# Side-chain chemistry in a minibinder for a DUF507 protein

How does a small protein cover a greasy surface that has charges of both signs scattered around it? That was the problem posed by this site on a bacterial DUF507 domain-containing protein. Its helices and loops offered leucines and isoleucines for packing, but arginine, lysine, aspartate and glutamate lay close by, so shape and charge had to be matched together.

The target sequence: MRLTEDKVRRIAERLHDELAERGLLAYRDQPGQRPSDGRALRVKAIYDAIVADLKIEEEIDAEVERILATYSREIKGTERDILFRKHKEEVARKRGYIL

The starting design, a 94-residue minibinder: NLFGFGSRPLSPDAREIVKFMKRQAEKAPYLSPRLRRRILAFLSEALRSGRIDLEVLARFREEAIEGLRAAGAVEEFEKALAAAVFFHLERELQ

A model of the two together, with the target as the first chain:
Amino acid sequence: MRLTEDKVRRIAERLHDELAERGLLAYRDQPGQRPSDGRALRVKAIYDAIVADLKIEEEIDAEVERILATYSREIKGTERDILFRKHKEEVARKRGYIL
Amino acid sequence: NLFGFGSRPLSPDAREIVKFMKRQAEKAPYLSPRLRRRILAFLSEALRSGRIDLEVLARFREEAIEGLRAAGAVEEFEKALAAAVFFHLERELQ
């Protein structure tokens, strides 16, 4: 993953706390739920959203690898890098993912 | 940098954070079309130059927060918010 789990966790915590301080977050608390439980759930939701976004790029890379594997001849070195970048841009564009 | 007041180099991690902010700003429903264009242009220039102006980022953050407050959509909020608030983390990176 392009960011470490620890970095993503710290981002999620800070994003949550900034939004909460400004009164911009509201989760519907469940019966019996403590306030600290609510924070952990909200931070996890933000963390998971960031991770899911980063995983889309991993999926794009894997799709590009599969496309390159369909070539009738072996592609190496600089030519491979150029083709990888070209396909990655196309795959990302079709998915609406900004590189 | 004597001539880079308010501007900071983007580390590799900060670059990834800016890319993430761009993706969120593109789809954020609480941004007006004009504000979205301005934020995206600012973030794109930061990626191109490798530097980001923290005072400008902070102002865009506040504008985006006002849009989010006016929108009032809580569940959309959980899924979409990234563009303006990530940069509080810069204080931790210094």

All structures and changes in binding were predicted by computation, and none was confirmed by measurement. Each trial mutated the working design, meaning the best variant up to that point, and was compared with it. Target residues are labelled as such, and all others belong to the binder.

## Trial 1: F20V+R69M+F77N

In helix 1, F20 lay against target I50 and D53. R69 in helix 3 touched target L24 near the like charge of target R22, and F77 in helix 4 rested on target L25.

The triple mutant scored far below the start and was dropped. V20 met target L54 instead, M69 kept target L24, and N77 only grazed target A45. Removing two aromatic rings probably cost nonpolar packing, although no single mutation could be blamed.

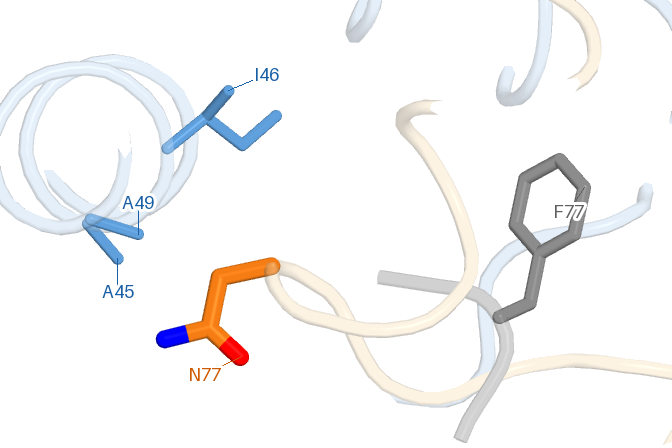
F77N near target A45, I46 and A49, with the old binder laid onto the new pose, the old side chain gray, the new one orange and target residues blue. In every panel, a dashed line is a polar contact in that particular model; only those that persist from model to model count as bonds in the text.

## Trial 2: K19Y+R61Y+E92D

K19 and R61 each sat near another positive charge, target R2 and R22 respectively. E92 formed salt bridges with target R10 and R14.

The calculation strongly disfavored this combination. Y19 found target L99 and Y61 found target L19 and L24, but the shorter D92 bridged only to target R14. The binder also shifted, and E62 lost its salt bridge to target R22. The new packing apparently did not repay those losses.

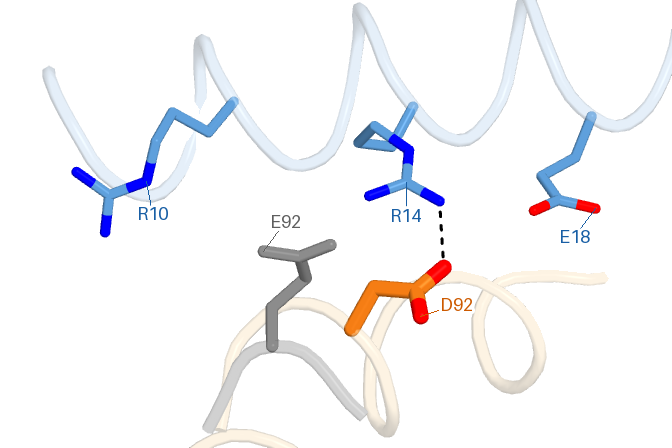
E92D beside target R10, R14 and E18.

## Trial 3: K19R

This time only K19, the helix 1 lysine near target R2, was mutated, and its positive charge was preserved.

Predicted affinity was higher, and K19R entered the working design. R19 formed a salt bridge with target E57, despite lying near target R2 and K88. Arginine's longer reach and broad charged tip probably allowed a pairing that lysine had not made.

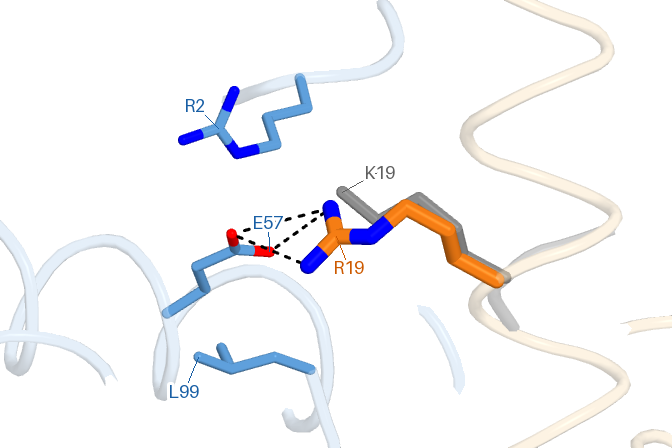
K19R with target R2, E57 and L99.

## Trial 4: E16K+I65A+E78K

E16 leaned on target R2 and L3, close to the like charge of target E57. I65 touched target R22, while E78 had no lasting partner.

The variant came out behind in the prediction. K16 and A65 made only glancing contacts, and K78 made no steady one. Thinner packing at positions 16 and 65 was a plausible cause, as was placing a lysine beside target R2.

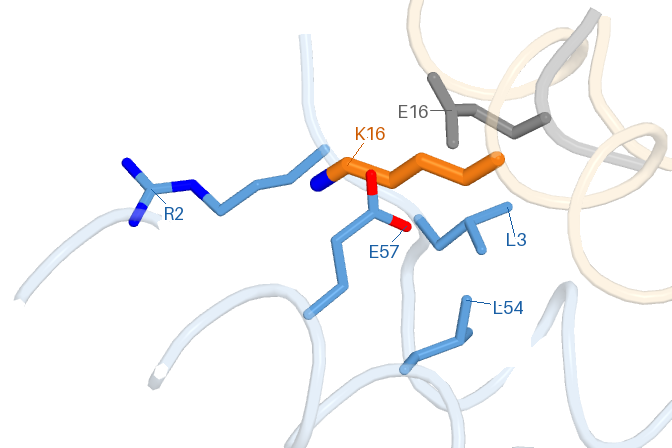
E16K among target R2, L3, L54 and E57.

## Trial 5: L89F

In the working design, L89 of helix 4 had no stable contact with the target. Phenylalanine put a larger nonpolar group there.

The two designs scored about level, so leucine stayed. F89 did reach target I11 and L15, but that added packing brought no predicted benefit, for reasons the contacts did not reveal.

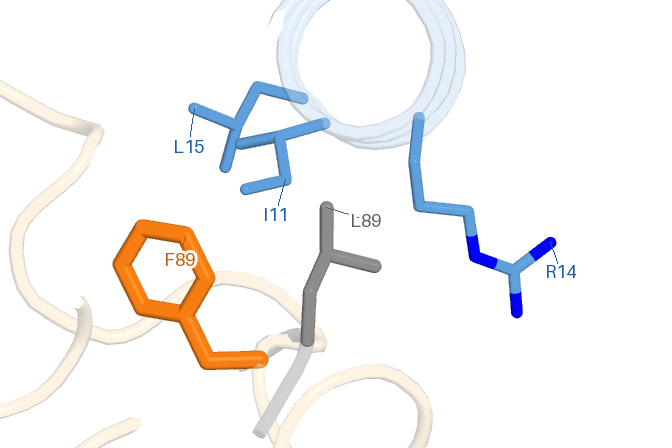
L89F facing target I11, R14 and L15.

## Trial 6: R61K+E76A+V85M

R61 lay near target R22, the loop residue E76 had no regular partner, and V85 sat against target L15.

Predicted affinity hardly moved, and the mutations were not kept. K61 stood clear of the like charge, A76 remained unengaged, and M85 covered target I11 as well as L15. The effects were presumably small or offsetting.

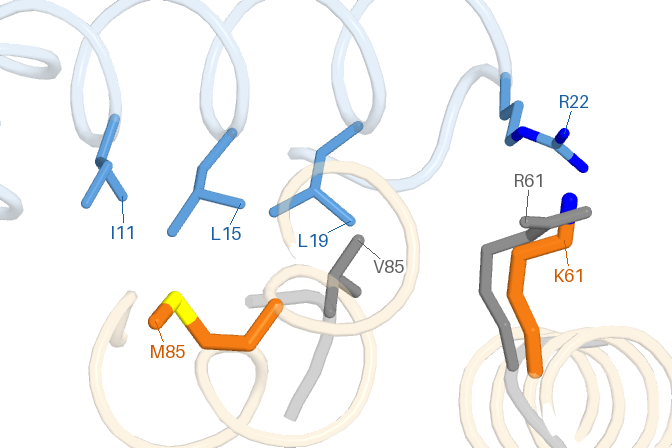
V85M and R61K with target I11, L15, L19 and R22.

## Trial 7: F5A+A73P+H88E

Two of these positions lay in loops: F5, without a steady target contact, and A73, against target L24. On helix 4, H88 just brushed target R14.

The calculation favored the set, and all three mutations were carried forward. E88 formed a salt bridge with target R14 and lay against target I11, P73 met target A26, and A5 stayed unengaged. The new charge pair was an attractive explanation, but proline may also have steadied the loop, and the trial did not separate them.

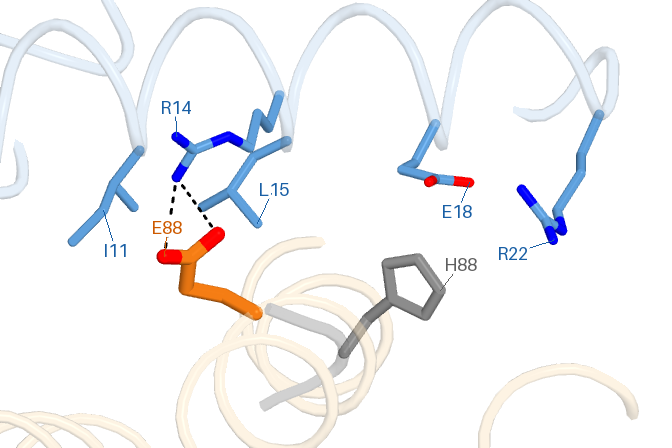
H88E near target I11, R14, L15, E18 and R22.

## Trial 8: F77P

At the start of helix 4, F77 now touched target L25, A45 and I46. Proline replaced its large aromatic ring with a small one tied to the backbone.

This variant came out ahead in the prediction and became the working design. P77 nestled against target R42 and I46, P73 added target L24 and L25, and E78 reached target A45. Proline often suits the first turn of a helix, and here a compact, rigid, nonpolar residue may have helped its neighbors settle onto the target.

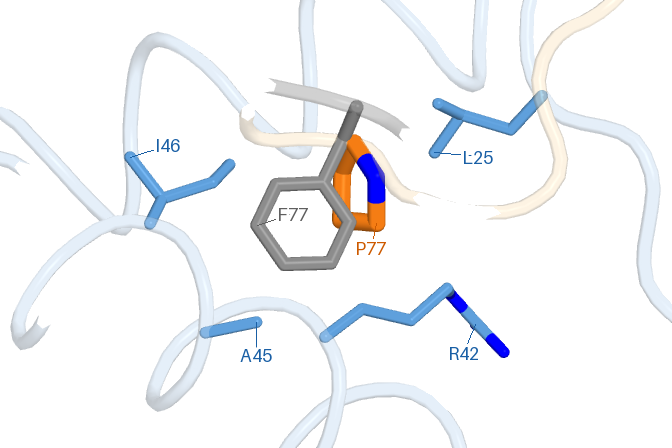
F77P beside target L25, R42, A45 and I46.

## Trial 9: R69T+E88D+R91V

R69 donated a hydrogen bond to the backbone of target R22 and touched target L24. E88 contacted target I11 and paired with target R14, which R91 also lay against.

The mutant scored below the working design. T69 lost the hydrogen bond and scarcely reached target L24, while D88 kept the salt bridge and V91 still touched target R14. The lost bond or the shorter acid may have mattered, but the contacts did not settle the cause.

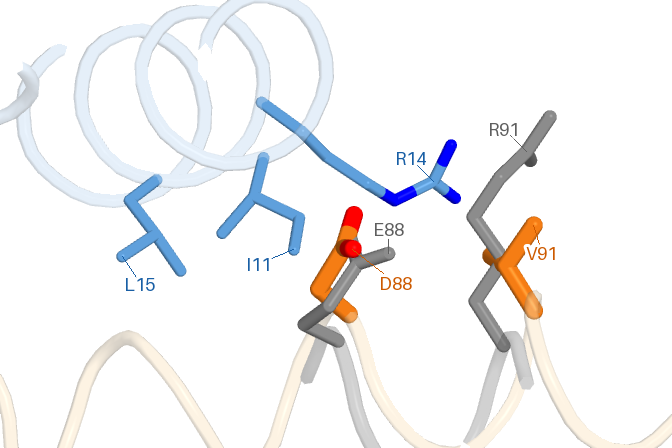
E88D and R91V with target I11, R14 and L15.

## Trial 10: R19K+R23Y+E88R

All three original residues made salt bridges: R19 to target E57, R23 to target D53, and E88 to target R14. R23, on helix 1, also packed against target Y97 and I98, hydrogen bonding to the former and to the backbone of the latter.

Predicted affinity was far lower. Y23 still touched target D53 and Y97 but made no hydrogen bonds to them, and K19 and R88 had no steady partners. Losing three charge pairs at once was the likely reason.

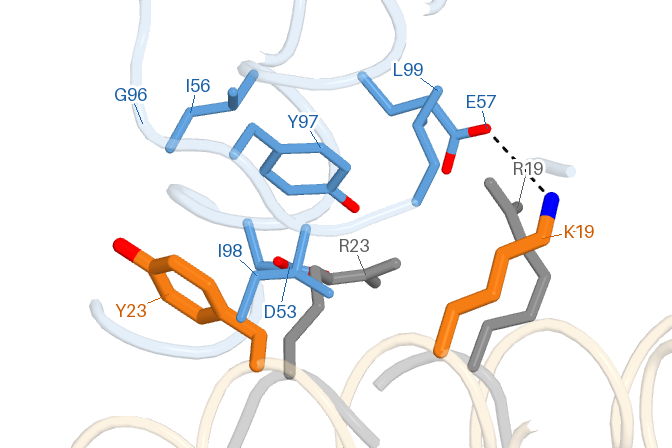
R23Y and R19K near target D53, E57, Y97, I98 and L99.

## Trial 11: R23I

Here R23 alone, with its links to target D53, Y97 and I98, gave way to a branched hydrocarbon.

The variant fell far behind in the prediction. I23 made only marginal contacts, and R19 lost its bridge to target E57. Q24 and K27 picked up polar contacts with target D53, evidently without compensating. This suggested that arginine's combination of reach, charge and hydrogen bonding was hard to replace.

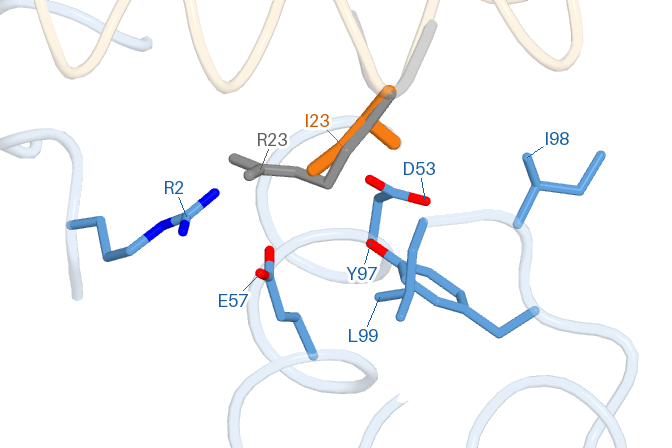
R23I near target D53, E57, Y97 and I98, with the old binder laid onto the new pose.

## Trial 12: A84I

The methyl group of A84, on helix 4, faced target L15 and L19. Isoleucine added three carbons.

The calculation had no clear preference, and alanine remained. I84 kept both leucine contacts and extended to target E18, so there seemed to be room for bulk but little reward for it.

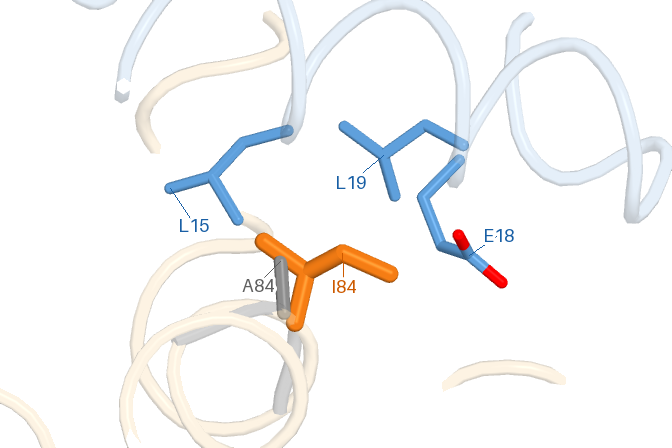
A84I against target L15, E18 and L19.

## Trial 13: R69D

This mutation reversed the charge of R69, which touched target L24 and hydrogen bonded to the backbone of target R22.

Predicted affinity was essentially unchanged, and arginine was retained. D69 gave up the hydrogen bond but still lay against target L24. That bond therefore looked dispensable, which made it a weaker explanation for trial 9.

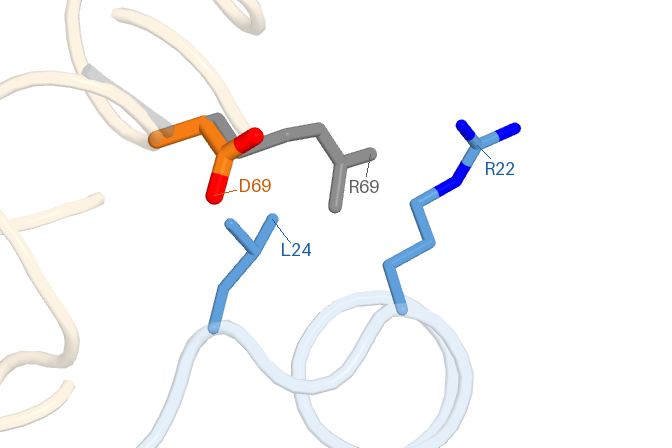
R69D beside target R22 and L24.

## Trial 14: I17T+E78R+E88D

I17 in helix 1 had no persistent contact at this stage. E78 rested on target A45 and A49, and E88 engaged target I11 and R14.

The combination scored far below the working design, and the binder shifted on the target. T17 gained a hydrogen bond to target K7, but R78 lost its hold and D88 no longer bridged to target R14. Loosening helix 4 at two points probably outweighed the new bond.

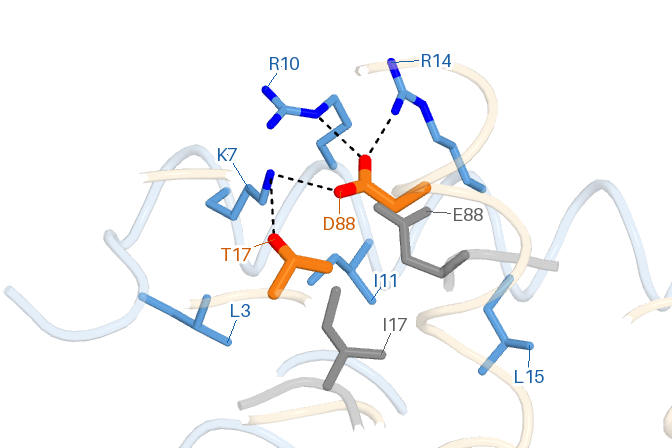
E88D and I17T with target L3, K7, R10, I11, R14 and L15.

## Trial 15: S11D+K22L+F87I

The loop residue S11 had no steady partner, K22 skimmed target I98, and F87 lay across target E18 and R22.

The prediction was close to a tie, leaving the working design as it was. Each new residue reproduced its predecessor's contacts, or lack of them, suggesting that position 87 did not require an aromatic ring.

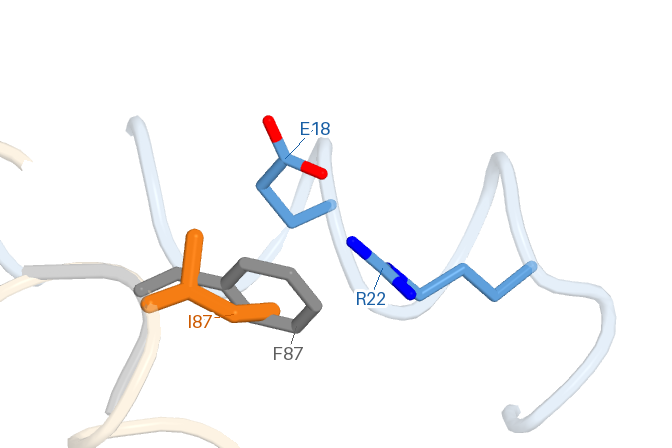
F87I next to target E18 and R22.

## Trial 16: R23E+I65V+R91L

R23 held target D53, Y97 and I98, while I65 touched target L24 and R91 lay alongside target R14.

These mutations were heavily disfavored by the calculation. E23 kept a hydrogen bond to target Y97 but put a negative charge beside target D53. V65 met target R22, and L91 stayed on target R14. Given trial 11, the loss of R23 was the leading suspect, now compounded by repulsion.

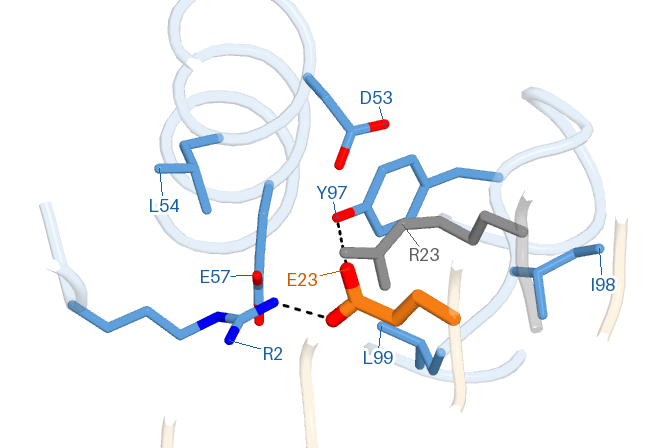
R23E among target D53, E57, Y97 and I98.

## Trial 17: E16K+P73A+P77F

E16 touched target R2 and L3. The two prolines, both returned here to their starting identities, covered separate patches: P73 lay on target L24, L25 and A26, and P77 on target R42 and I46.

Predicted affinity dropped steeply. K16 barely reached its neighbors, A73 kept only target A26, and F77 took up target A45 as E78 lost it. The result fitted a benefit from the prolines, although E16K, also present in trial 4, could have shared the blame.

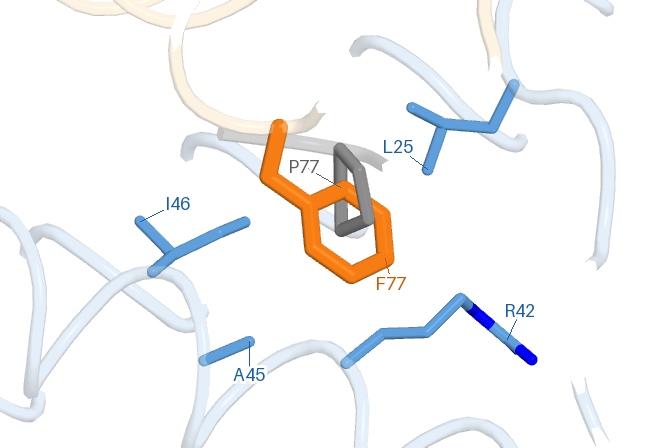
P77F with target L25, R42, A45 and I46.

## Trial 18: A84V

A84, still against target L15 and L19, was changed to valine.

The variant scored neither clearly above nor below the working design and was set aside. Like isoleucine, V84 added a contact with target E18. Alanine apparently supplied what packing this position needed.

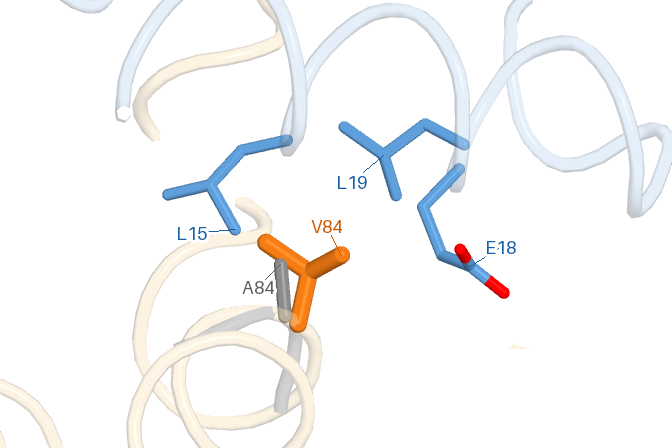
A84V facing target L15, E18 and L19.

## Trial 19: E92Q

E92 now formed a salt bridge with target K7. Glutamine preserved its size while removing the charge.

The calculation rated the two about equally, so glutamate stayed. Q92 had no lasting target contact. The bridge may have been worth little because it lay near the binder's end, where water could compete for both charges.

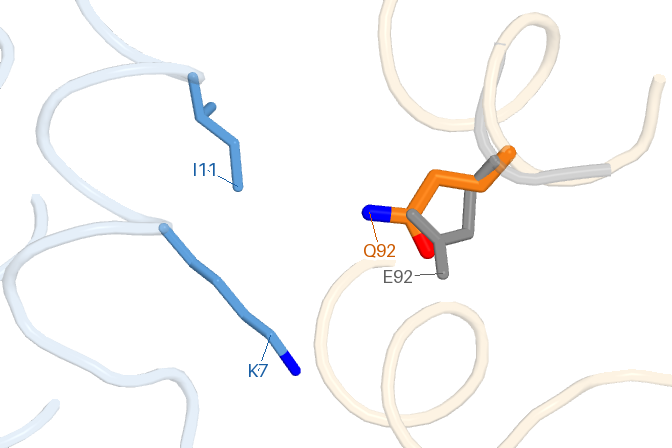
E92Q near target K7 and I11.

## What the predictions favored

The best design was the variant from trial 8, carrying F5A+K19R+A73P+F77P+H88E. It scored far above the start, and its interface was predicted with confidence.

Its sequence: NLFGAGSRPLSPDAREIVRFMKRQAEKAPYLSPRLRRRILAFLSEALRSGRIDLEVLARFREEAIEGLRAAGPVEEPEKALAAAVFFELERELQ

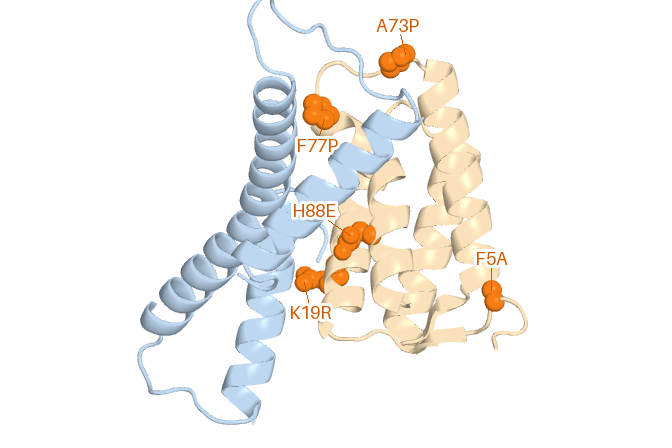
The whole final complex, with the target pale blue, the binder pale orange and the side chains that differ from the start shown as orange spheres.

On helix 1, the predictions favored arginines facing the target's acids. R23 paired with target D53 and hydrogen bonded to target Y97 and I98, and every variant lacking it fell far behind. At position 19, arginine reached target E57 and outscored lysine. F20 on target I50 and E16 on target R2 and L3 also looked worth keeping, though they were mutated only in combinations.

Around the start of helix 4, the calculation preferred compact, rigid residues: proline at 77 against target R42 and I46 and, less certainly, proline at 73 on the target's L24 to A26 loop. Farther along, it favored designs with glutamate at 88 opposite target R14, again on evidence from combined mutations.

Extra nonpolar bulk at 84, 85 or 89 brought no predicted gain, and the charges at 69 and 92 mattered little on their own. The predictions argued most clearly against replacing R23, whether with a nonpolar, aromatic or acidic residue. They also disfavored combinations that shrank F20, shortened or reversed the acid at 88, or put positive charges at 16 or 78.